Thymidylate kinase (Patescibacteria group): what an antibody Fv needs on the helical face

The surface that this binder covers is built mostly from helices. One is a long helix near the C-terminal end of the target, rich in acidic and basic side chains. Another stretch, earlier in the sequence, offers exposed methionine and valine and runs into a glycine-containing loop. The target is thymidylate kinase from the Patescibacteria group, an enzyme that phosphorylates dTMP to dTDP. The binder is an antibody Fv, with chains VH and VL. Every structure and every binding change described here is a computational model's prediction, not an observation.

Target sequence: MKKGVLISFEGGEGSGKTVQIKRLRDRLTKAGKDVVVVREPGGTVISEQIREVLLSPKNIGMAYTTEVLLFQAARAQIFREIVLPSLAAGKVVLMDRSRDSSTVYQGMVRGFGVDLIEGLNELSTKKTYPDLTFLLDVPVETGLERRNHTSKMDRLDMEAREFHEQVRRGYLTLARKNDHHRWVIINSQQSIDAISERIRDEVRARKIV

Starting Fv, VH then VL: VH: EVQLVESGGGLIQPGGSLRLSCAASGFTVSRNVMSWVRQAPGKGLEWVSVITPDGETYYADSVKGRFTISRDNSKNTLYLQMSSLRAEDTAVYYCAREVPLSLLYWGQGTMVTVSS VL: DIQMTQSPFTLSASVGDRVTITCRASQSIRYLLNWYQQKPGKAPKLLIYAADNLESGVPSRFSGSESGTDFTLTISSLQPEDFATYYCQQGFSNPWTFGQGTKVEIK

Folding the sequences together gives this model.
């Protein structure tokens, strides 16, 4: 039976996910693979409208529960419209964040509970898991420096540091458990090229290409 | 440096009311999941209540309807308003801050004794 | 509510002994179980989170494991500072619940 491959990238801000997704897409395309890159929320006409509701400054009073459900609605749409059909067509789908971001940011850090958020993920993804998930792990100080580059640490940066430490703890917990044997932890303190080579090697070892 | 300091405990008669305070420093109460945990003398730990960054609150069945968790963001302080107190509410009450999946930071506790 | 059943309630041991404490959840909580140590008059201290992850600064003689709904805390070679009460706690769903505790005493 022919089946596509779903690869997701996870990590905190400043982890370098976007660069690595682009590099993996280019390599797989050169190797003759049909590659689809998706983002959440968004990526379909309906999901982009949901994204507009999520991001509108008119909606600054949005309840966090509403925000959770809108992220899940956008996920449900992009999975049914793009991700699942692409996998059925034998394509490689690369996702910049997906189900595990909701588990970490909302289930763990915001305190909604892993049980609740994973139940929503089961529904929105139609019980579909990545075959491979790369966690691009970087110390919080390094990630903040990549984002801010020129600013000194101030009160807002210290609050961001605390949040990023909690996010990192959540991701490392998921990745170390390695459910479904799909997680690979990548040390993002290496060069862009070294990280790309590790990702390539891991994809080859799993016989995805 | 994360610190949590509980206060407001004491001796109270059954049916009475008491408000516990937890002064926090080194982090922002409103951005973190915050809990109250109690321990009766010689007994185990019992989770009492939690408030999330978005203001959602949850309570153990044993205190539901009698206790209210709240916070004052201007004072960076967590509160537990206790009413209709019973002898079984006698305990040390701890304030705790969650990190993902666990309670890493705890205060020293404040004792509440409910007896006639 | 998810019930957490610890055993034994009390355990007598000597320095150097291997100590095992068990905790059973009333339903699946996946890997979302924590272990705490508490000494008299002190607040609990987190030892292990998510079944088997050592918290920073916790000695490597402490370890955790899981099998289904059964969870185990092991102290490979008991030290004088390890005489304390140990609690498990599920972090899977609200309300979070604790086991009743296991007191480890000097034999």
């Amino acid at each position: 039976m022919k089946k596509g491959v779903l690869i997701s990238f996870e990590g905190g801000e400043g982890s370098g996910k976007t660069v690595q997704i682009k590099r993996l897409r280019d390599r797989l395309t050169k190797a003759g693979k049909d590659v689809v890159v998706v983002r959440e929320p968004g990526g379909t006409v309906i999901s982009e409208q949901i994204r507009e509701v999520l991001l509108s400054p008119k909606n600054i009073g949005m309840a966090y529960t509403t925000e959770v459900l809108l992220f899940q609605a956008a996920r449900a749409q992009i999975f049914r419209e793009i991700v699942l059909p692409s996998l059925a067509a034998g394509k490689v789908v690369l996702m910049d964040r997906s189900r595990d971001s909701s588990t970490v940011y909302q289930g763990m850090v915001r305190g909604f509970g892993v049980d609740l958020i994973e139940g929503l993920n089961e529904l929105s993804t139609k019980k579909t898991y990545p075959d491979l998930t790369f966690l691009l792990d970087v110390p919080v100080e390094t990630g903040l420096e990549r984002r801010n580059h020129t600013s000194k640490m101030d009160r807002l940066d210290m609050e961001a540091r605390e949040f990023h430490e909690q996010v990192r703890r959540g991701y490392l917990t998921l990745a170390r458990k390695n459910d479904h044997h799909r997680w690979v932890i990548i040390n993002s303190q290496q060069s862009i090229d070294a990280i790309s080579e590790r990702i390539r090697d891991e994809v080859r070892a799993r016989k995805i290409v | 440096e994360v610190q949590l300091v509980e206060s407001g405990g004491g001796l109270i008669q059954p049916g009475g009311s008491l408000r516990l305070s937890c002064a926090a420093s080194g982090f922002t109460v409103s951005r973190n999941v915050m809990s109250w945990v109690r321990q009766a003398p010689g007994k185990g730990l019992e989770w009492v209540s939690v408030i999330t960054p978005d203001g959602e609150t949850y309570y153990a069945d044993s205190v539901k309807g009698r206790f209210t968790i709240s916070r004052d963001n201007s004072k960076n302080t967590l509160y537990l308003q206790m009413s209709s107190l019973r002898a079984e509410d006698t305990a040390v009450y701890y304030c705790a801050r969650e990190v993902p999946l666990s309670l890493l930071y705890w205060g020293q506790g404040t004792m509440v004794t409910v007896s006639s | 509510d998810i019930q957490m059943t610890q055993s034994p309630f009390t355990l007598s041991a000597s320095v150097g002994d291997r100590v095992t404490i068990t905790c059973r959840a009333s339903q699946s909580i996946r890997y979302l179980l924590n272990w705490y140590q508490q000494k008299p008059g002190k607040a609990p201290k987190l030892l292990i989170y998510a079944a088997d992850n050592l918290e920073s600064g916790v000695p490597s003689r402490f370890s955790g494991s899981e099998s289904g709904t059964d969870f185990t805390l092991t102290i490979s070679s008991l030290q004088p500072e390890d005489f304390a009460t140990y609690y498990c706690q599920q972090g899977f769903s609200n309300p979070w619940t604790f086991g009743q505790g296991t007191k480890v005493e000097i034999k």

Residues are numbered sequentially along each chain, not by an antibody scheme. In the starting model, VH CDR3 lies across both parts of the surface: Leu101 and Pro100 touch target Met108, Val99 and Pro100 lie against target Arg169, and Arg97 forms a salt bridge with target Glu162. VH CDR1 reaches target Glu159 and Gln166, while Asp54 in CDR2 meets target Tyr64. VL adds charge pairs, Arg30 with target Asp179, Asp52 with target Lys177 and Glu55 with target Arg169, and places Leu32 on target Val114 and Phe92 on target Asp115. This Fv is the first reference. A mutant replaces it only if it ranks higher in the prediction.

1. The first mutant combines two VH mutations, Asn32 to Ser in CDR1 and Asp54 to His in CDR2. Asn32 hydrogen-bonds to target Gln166, and Asp54 lies against target Tyr64. Predicted binding is unchanged, so the reference stays as it is. Ser32 makes no lasting contact with the target, whereas His54 keeps the contact with Tyr64. The shorter serine probably cannot replace the asparagine's hydrogen bond, but losing that bond carries no visible penalty in this pair.

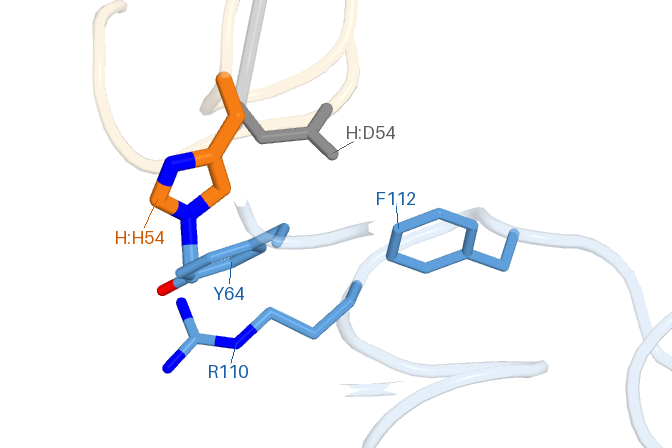
VH Asp54 to His beside target Tyr64, Arg110 and Phe112, with the old side chain gray, the new one orange and the target's residues blue. Here and below, any dashes link polar atoms that lie close in one sampled model; the text goes by what most predictions agree on, which may be fewer bonds.

2. The next mutation is VH Val99 to Asp, in CDR3. Val99 makes an apolar contact with target Arg169. The mutant ranks level with the reference, which is kept. Asp99 forms a salt bridge with Arg169, as opposite charges would suggest. At the same time, the hydrogen bond from VH Ser102 to Arg169 disappears, and so does Pro100's contact with that residue. The likely reading is an exchange: a charge pair is gained and neighboring contacts to the same arginine are lost.

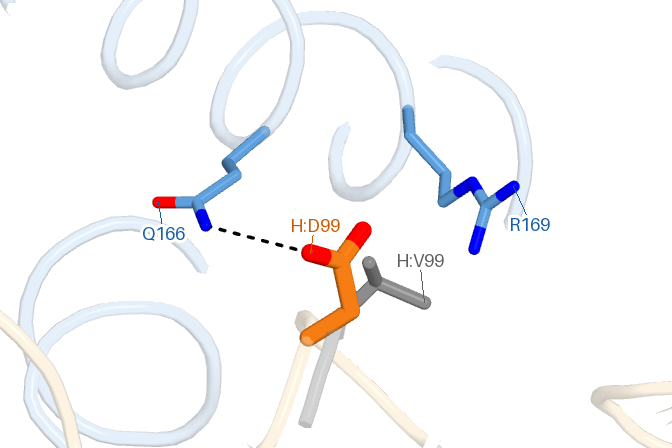
VH Val99 to Asp beside target Gln166 and Arg169.

3. VH Pro53 to Val changes the CDR2 loop. Pro53 only brushes target Tyr64 and Arg110. In silico, this mutant neither gains nor loses against the reference, which again stays in place. Val53 does settle against Arg110 and forms a backbone-to-backbone hydrogen bond with it, and VH Asp54 gains a salt bridge to the same arginine. The hydrogen bond from VH Thr28 to target Glu159 is lost, which may offset part of this, but the contacts alone do not explain the flat result.

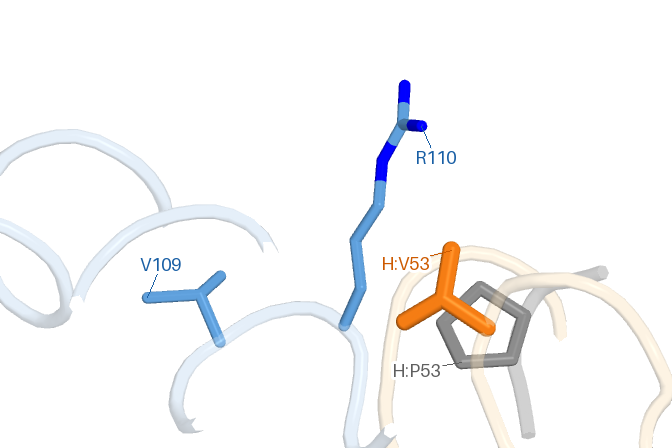
VH Pro53 to Val beside target Val109 and Arg110.

4. Here Pro53 to Val is combined with a second VH CDR2 mutation, Thr52 to Ile. In the reference, Thr52 has only light contact with target Arg110 and Gly111, and Pro53 is as loosely placed as before. The double mutant comes out ahead in the prediction, and both mutations are carried forward in the new reference. Ile52 now lies against Gly111 and Phe112, and Val53 makes the same Arg110 contacts as it did alone. Since Val53 alone left the ranking unchanged, the gain points to Ile52 or to the two together. A larger apolar side chain plausibly suits the loop at Phe112.

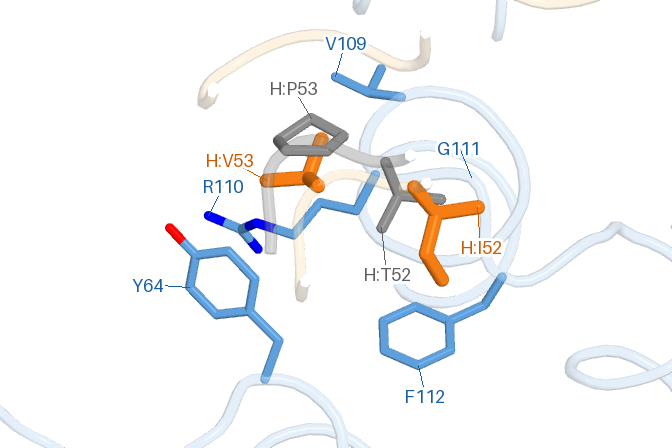
VH Thr52 to Ile and Pro53 to Val beside target Tyr64, Val109, Arg110, Gly111 and Phe112.

5. VH Leu101 to Trp tests the tip of CDR3, where Leu101 rests on target Met108. The mutant is predicted to destabilize the complex, and the reference keeps its leucine. Trp101 actually touches more of the target, reaching Gly170 and Thr173 as well as Met108. Added contact is therefore not enough here. The bulk of the indole may fit poorly, though the contacts do not show this directly.

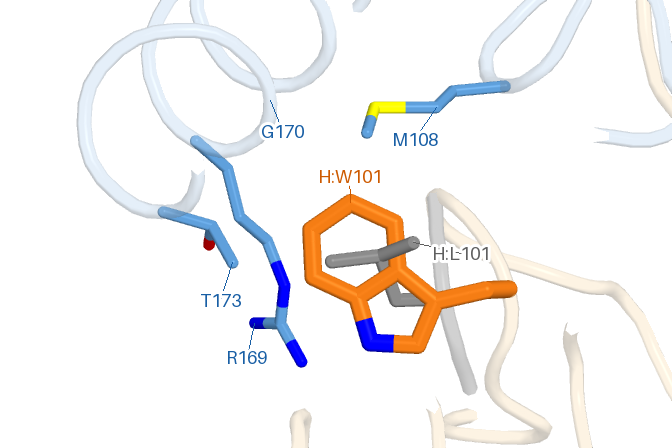
VH Leu101 to Trp beside target Met108, Arg169, Gly170 and Thr173.

6. Position 99 of VH CDR3 is changed again, this time Val99 to Phe. The valine touches target Arg169 alone. Predicted binding is improved, and Phe99 joins the reference. The phenyl ring spreads over Glu165, Gln166 and Arg169, even though Pro100 loses Met108 and Ser102 loses its hydrogen bond to Arg169. The wider apolar surface of the ring is the likely reason, covering more of the long helix than valine can.

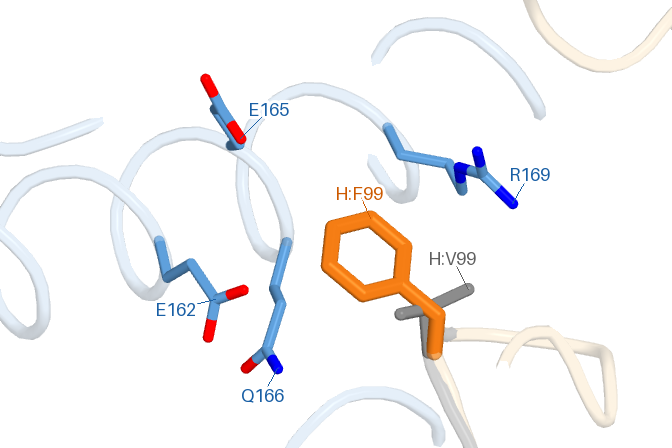
VH Val99 to Phe beside target Glu162, Glu165, Gln166 and Arg169.

7. VH Ile52 to Phe enlarges the CDR2 residue that lies against target Gly111 and Phe112. This mutant ranks lower, so Ile52 remains in the reference. Phe52 keeps Gly111 but loses Phe112. Around it, Val53 gives up both its contact and its backbone hydrogen bond with Arg110, and the VH Asn32 hydrogen bond to Gln166 is also gone. The ring is probably too large for the place that isoleucine fills, so the loop contacts shift.

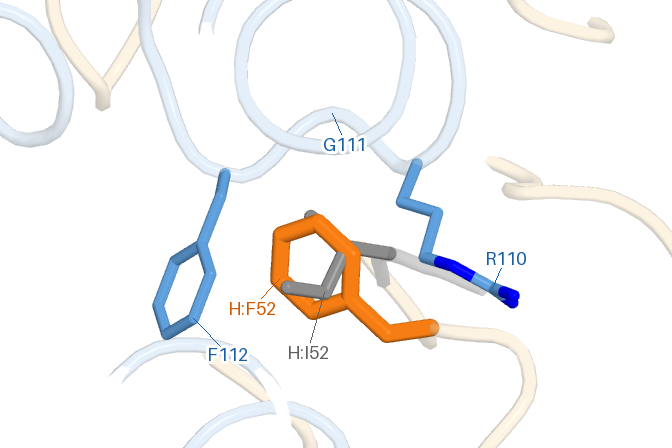
VH Ile52 to Phe beside target Arg110, Gly111 and Phe112.

8. One mutation is made in each chain: VH Asp54 to Lys in CDR2 and VL Phe92 to His in CDR3. Asp54 touches target Tyr64 and Phe112, and Phe92 lies on target Asp115. The pair leaves predicted binding unchanged, and neither mutation is kept. Lys54 retains Tyr64 but not Phe112, while His92 stays on Asp115 and adds a hydrogen bond to it. The backbone hydrogen bond between VH Val53 and Arg110 is lost. Polar gain and loss may roughly cancel, but the pair cannot show what each mutation does alone.

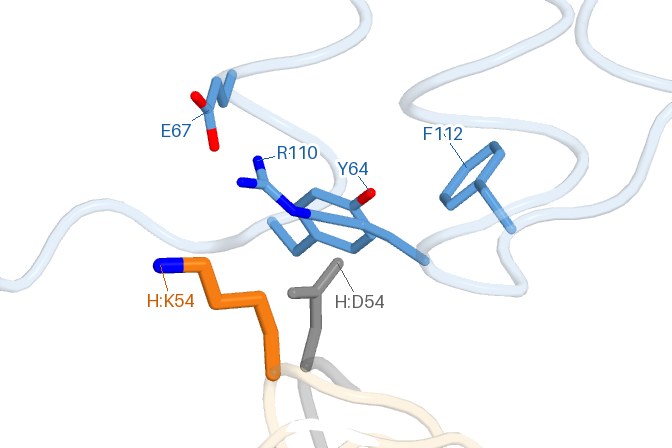
VH Asp54 to Lys beside target Tyr64, Glu67, Arg110 and Phe112.

9. VH Leu101 to Glu is paired with VL Tyr49 to Phe. Leu101 touches target Met108 and Thr173, and Tyr49, a framework residue, lies against target Arg169. The double mutant underperforms the reference in silico, and both original residues stay. Glu101 sits against Met108 and Val114, while Phe49 holds the same Arg169 contact as tyrosine did. A charged side chain among apolar neighbors is a plausible cause, although a contribution from Phe49 is not excluded.

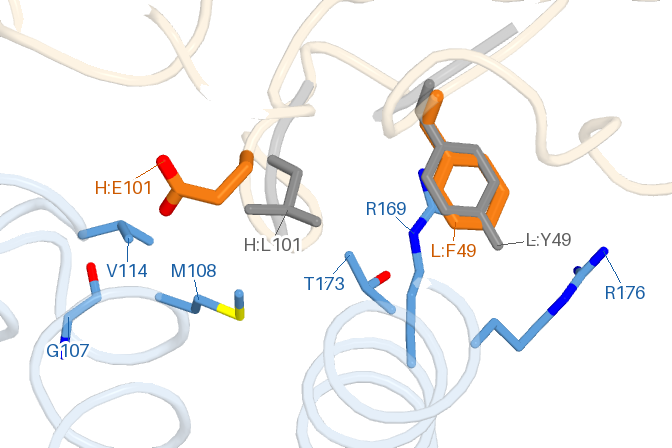
VH Leu101 to Glu and VL Tyr49 to Phe beside target Gly107, Met108, Val114, Arg169, Thr173 and Arg176.

10. VL Leu32 to Ala shortens a CDR1 side chain that rests on target Val114. The mutant and the reference rank alike, and Leu32 stays. Ala32 has no lasting contact with the target, but VL Phe92 moves onto Val114, and VL Tyr31 picks up Met108 and Leu174. These neighbors may make up for the small apolar contact that is lost.

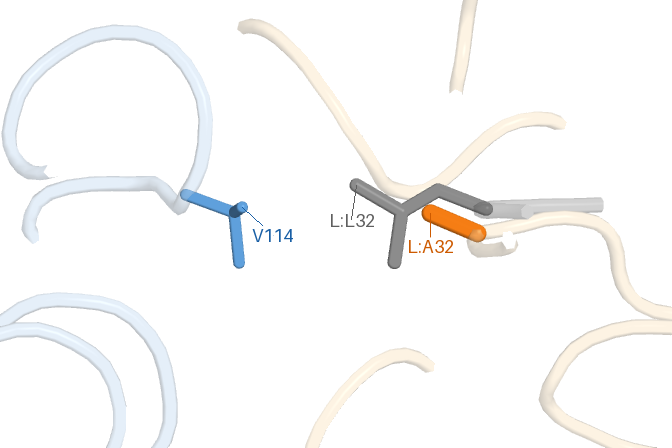
VL Leu32 to Ala beside target Val114.

11. Two VH CDR3 mutations come together, Phe99 to Tyr and Ser102 to Gln. Phe99 covers target Glu165, Gln166 and Arg169, while Ser102 only grazes Arg169. Predicted binding is reduced, and the reference keeps Phe99 and Ser102. Tyr99 still touches Gln166 and Arg169 but no longer Glu165, and Gln102 gains nothing firm. The added hydroxyl may suit this contact less well than a plain phenyl ring, but the longer glutamine could equally be responsible.

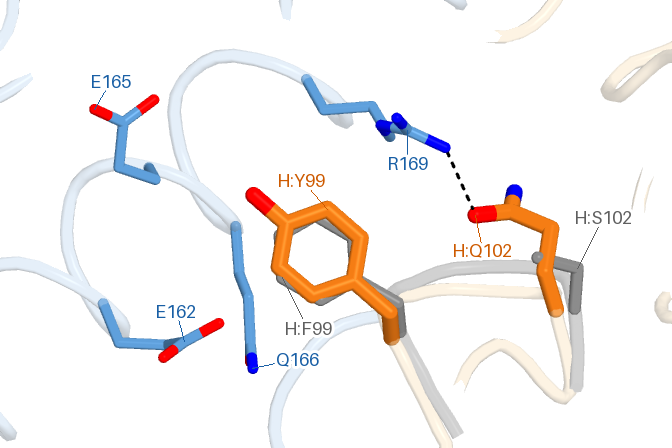
VH Phe99 to Tyr and Ser102 to Gln beside target Glu162, Glu165, Gln166 and Arg169.

12. VH Phe99 to Trp is tested together with VL Tyr31 to Ile. Phe99 again covers Glu165, Gln166 and Arg169, and Tyr31, in CDR1, touches target Thr173 and Lys177. There is no predicted change in binding, and the reference is retained. Trp99 exchanges Glu165 for Glu162, and Ile31 keeps only Lys177. The VL Asp52 salt bridge and the Ala50 backbone hydrogen bond, both to Lys177, are lost, as is the VH Asn32 hydrogen bond to Gln166. The contacts do not explain why such losses leave the ranking level.

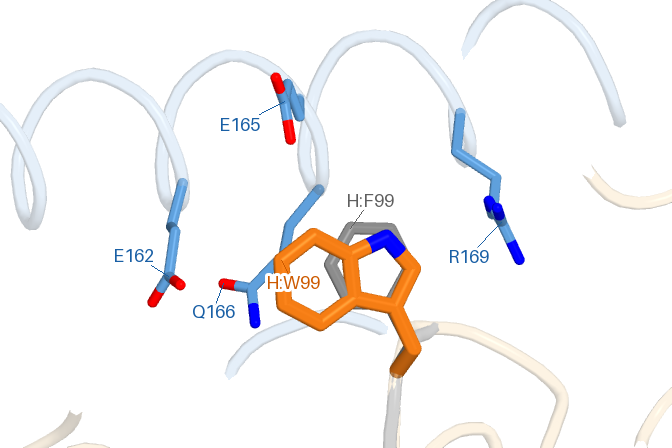
VH Phe99 to Trp beside target Glu162, Glu165, Gln166 and Arg169.

13. This mutant carries VH Leu101 to Asp and VH Tyr105 to Leu, both in CDR3. Leu101 touches Met108 and Thr173, and Tyr105 has only slight contact with target Glu162. It comes out behind in the prediction, so the reference does not change. Asp101 keeps Met108 but loses Thr173, and Leu105 has no lasting contact. A short, charged side chain is a likely poor match for methionine, though the effect of Leu105 is not separated.

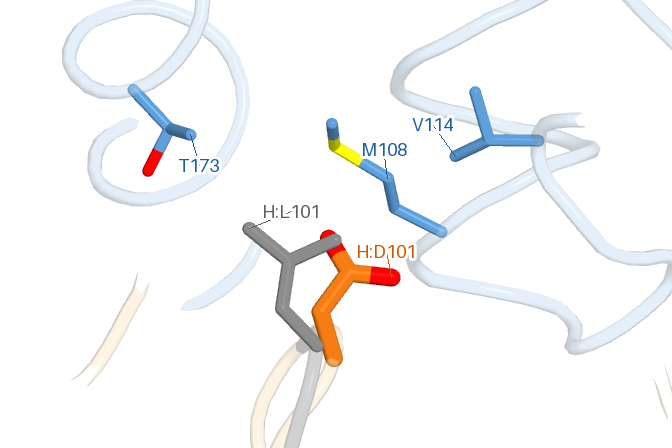
VH Leu101 to Asp beside target Met108, Val114 and Thr173.

14. VL Phe92 to Tyr is a single mutation in CDR3, where Phe92 lies on target Asp115. The ranking does not move, and Phe92 is kept. Tyr92 makes the same contact with Asp115. The two aromatic rings are similar in size, which probably explains the even result; the added hydroxyl brings no recorded hydrogen bond.

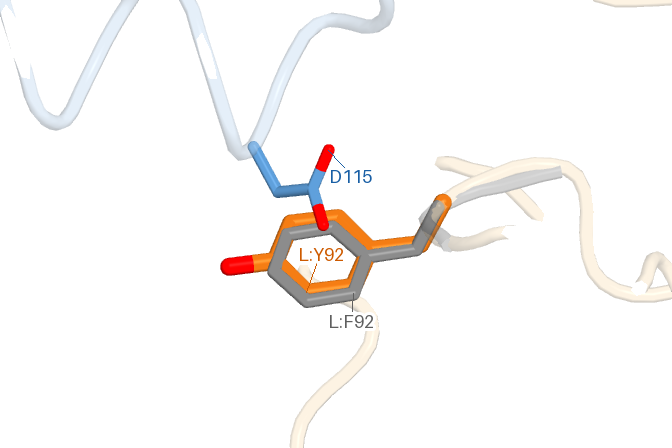
VL Phe92 to Tyr beside target Asp115.

15. VL Leu32 to Phe returns to the CDR1 residue that touches target Val114, now with a larger side chain. The mutant outperforms the reference in silico, and Phe32 is carried forward. The ring reaches Met108 as well as Val114. Nearby, VL Phe92 also meets Val114 and forms a backbone-to-backbone hydrogen bond with Asp115, and VL Ser93 comes to rest on Asp115. The broader aromatic surface probably suits this apolar patch.

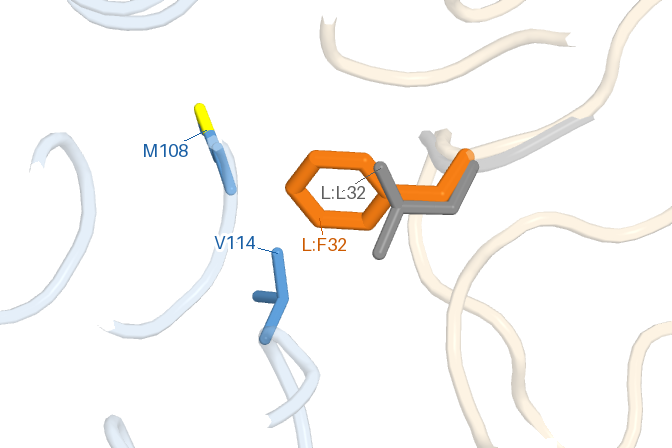
VL Leu32 to Phe beside target Met108 and Val114.

16. VH Phe27 to Ala and VH Ser30 to Asn are made together in CDR1. Neither original residue has a lasting contact with the target. Predicted binding holds steady, and the reference keeps both. Ala27 and Asn30 are equally free of target contact, which is consistent with the lack of any effect.

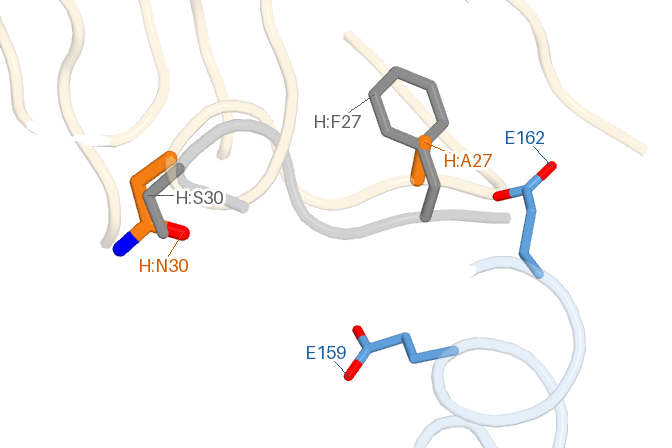
VH Phe27 to Ala and Ser30 to Asn beside target Glu159 and Glu162.

17. VH Pro100 to Ser, in CDR3, is combined with VL Arg30 to Ser, in CDR1. Pro100 touches target Val109 and Gln166, and Arg30 forms a salt bridge with target Asp179. The mutant matches the reference in the prediction and does not replace it. Ser100 hydrogen-bonds to Gln166 through its own backbone, and its side chain bonds to the backbone of Gln166. Ser30 touches nothing lasting, and the VH Asn32 hydrogen bond to Gln166 is gone. New polar contacts may balance those that are lost.

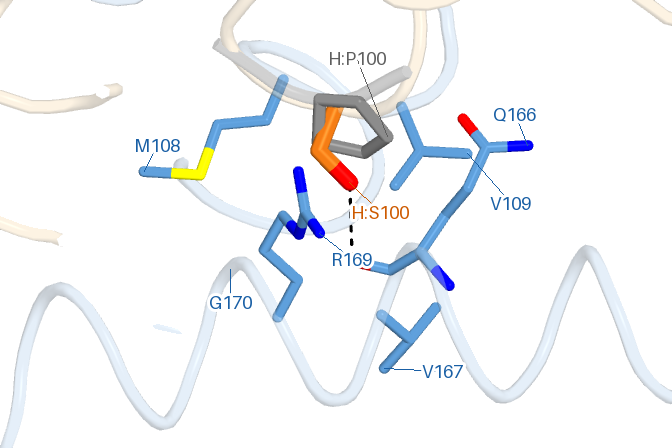
VH Pro100 to Ser beside target Met108, Val109, Gln166, Val167, Arg169 and Gly170.

The best design overall is the reference that includes VL Phe32. It differs from the starting Fv by VH Thr52 to Ile, Pro53 to Val and Val99 to Phe, and by VL Leu32 to Phe. It ranks far higher than the start in the prediction, and the model places its interface with confidence.

Final Fv, VH then VL: VH: EVQLVESGGGLIQPGGSLRLSCAASGFTVSRNVMSWVRQAPGKGLEWVSVIIVDGETYYADSVKGRFTISRDNSKNTLYLQMSSLRAEDTAVYYCAREFPLSLLYWGQGTMVTVSS VL: DIQMTQSPFTLSASVGDRVTITCRASQSIRYFLNWYQQKPGKAPKLLIYAADNLESGVPSRFSGSESGTDFTLTISSLQPEDFATYYCQQGFSNPWTFGQGTKVEIK

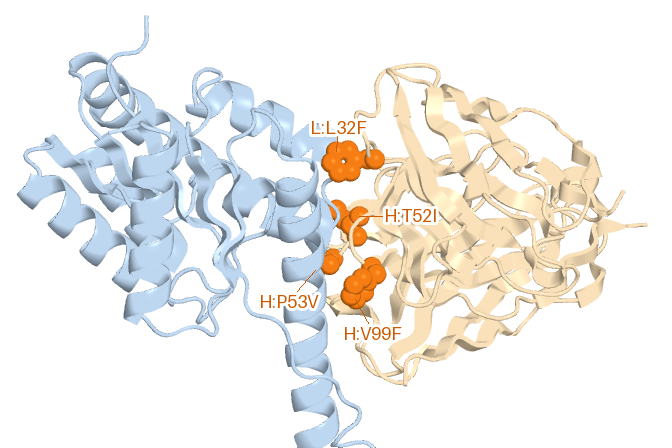
The whole final complex, target pale blue and binder pale orange, with the side chains that differ from the start as orange spheres.

What this target wants from a binder, as far as the predictions show, is well-sized apolar side chains at a few central positions, framed by charged and polar contacts. At VH 101, facing Met108 and Thr173, they favor leucine. Tryptophan alone ranks lower, and so do the mutants carrying glutamate or aspartate, although each acid came with a second mutation. Bulk and negative charge are both best avoided there.

At VH 99, over Glu165, Gln166 and Arg169, phenylalanine is favored over valine. Aspartate is no better than valine, despite its salt bridge. Tryptophan holds level with phenylalanine and tyrosine falls behind, but both were tested in pairs, so neither is settled.

At VH 52, beside Gly111 and Phe112, the predictions favor isoleucine: phenylalanine is too much, and threonine touches little. Valine at VH 53 adds contacts to Arg110 but shows no gain alone. At VL 32, phenylalanine is favored because it reaches both Met108 and Val114, while leucine and alanine rank alike.

Other positions appear more tolerant. VL 92 accepts tyrosine in place of phenylalanine, and histidine is tolerated there alongside lysine at VH 54. VH 54 also accepts histidine when paired with serine at VH 32. The salt bridge from VL Arg30 to Asp179 can be lost alongside the change at VH 100 without a predicted cost. The pairs from VH Arg97 to Glu162 and from VL Glu55 to Arg169 suit the charges on the long helix, but no mutation tests them directly, so keeping them is the cautious choice.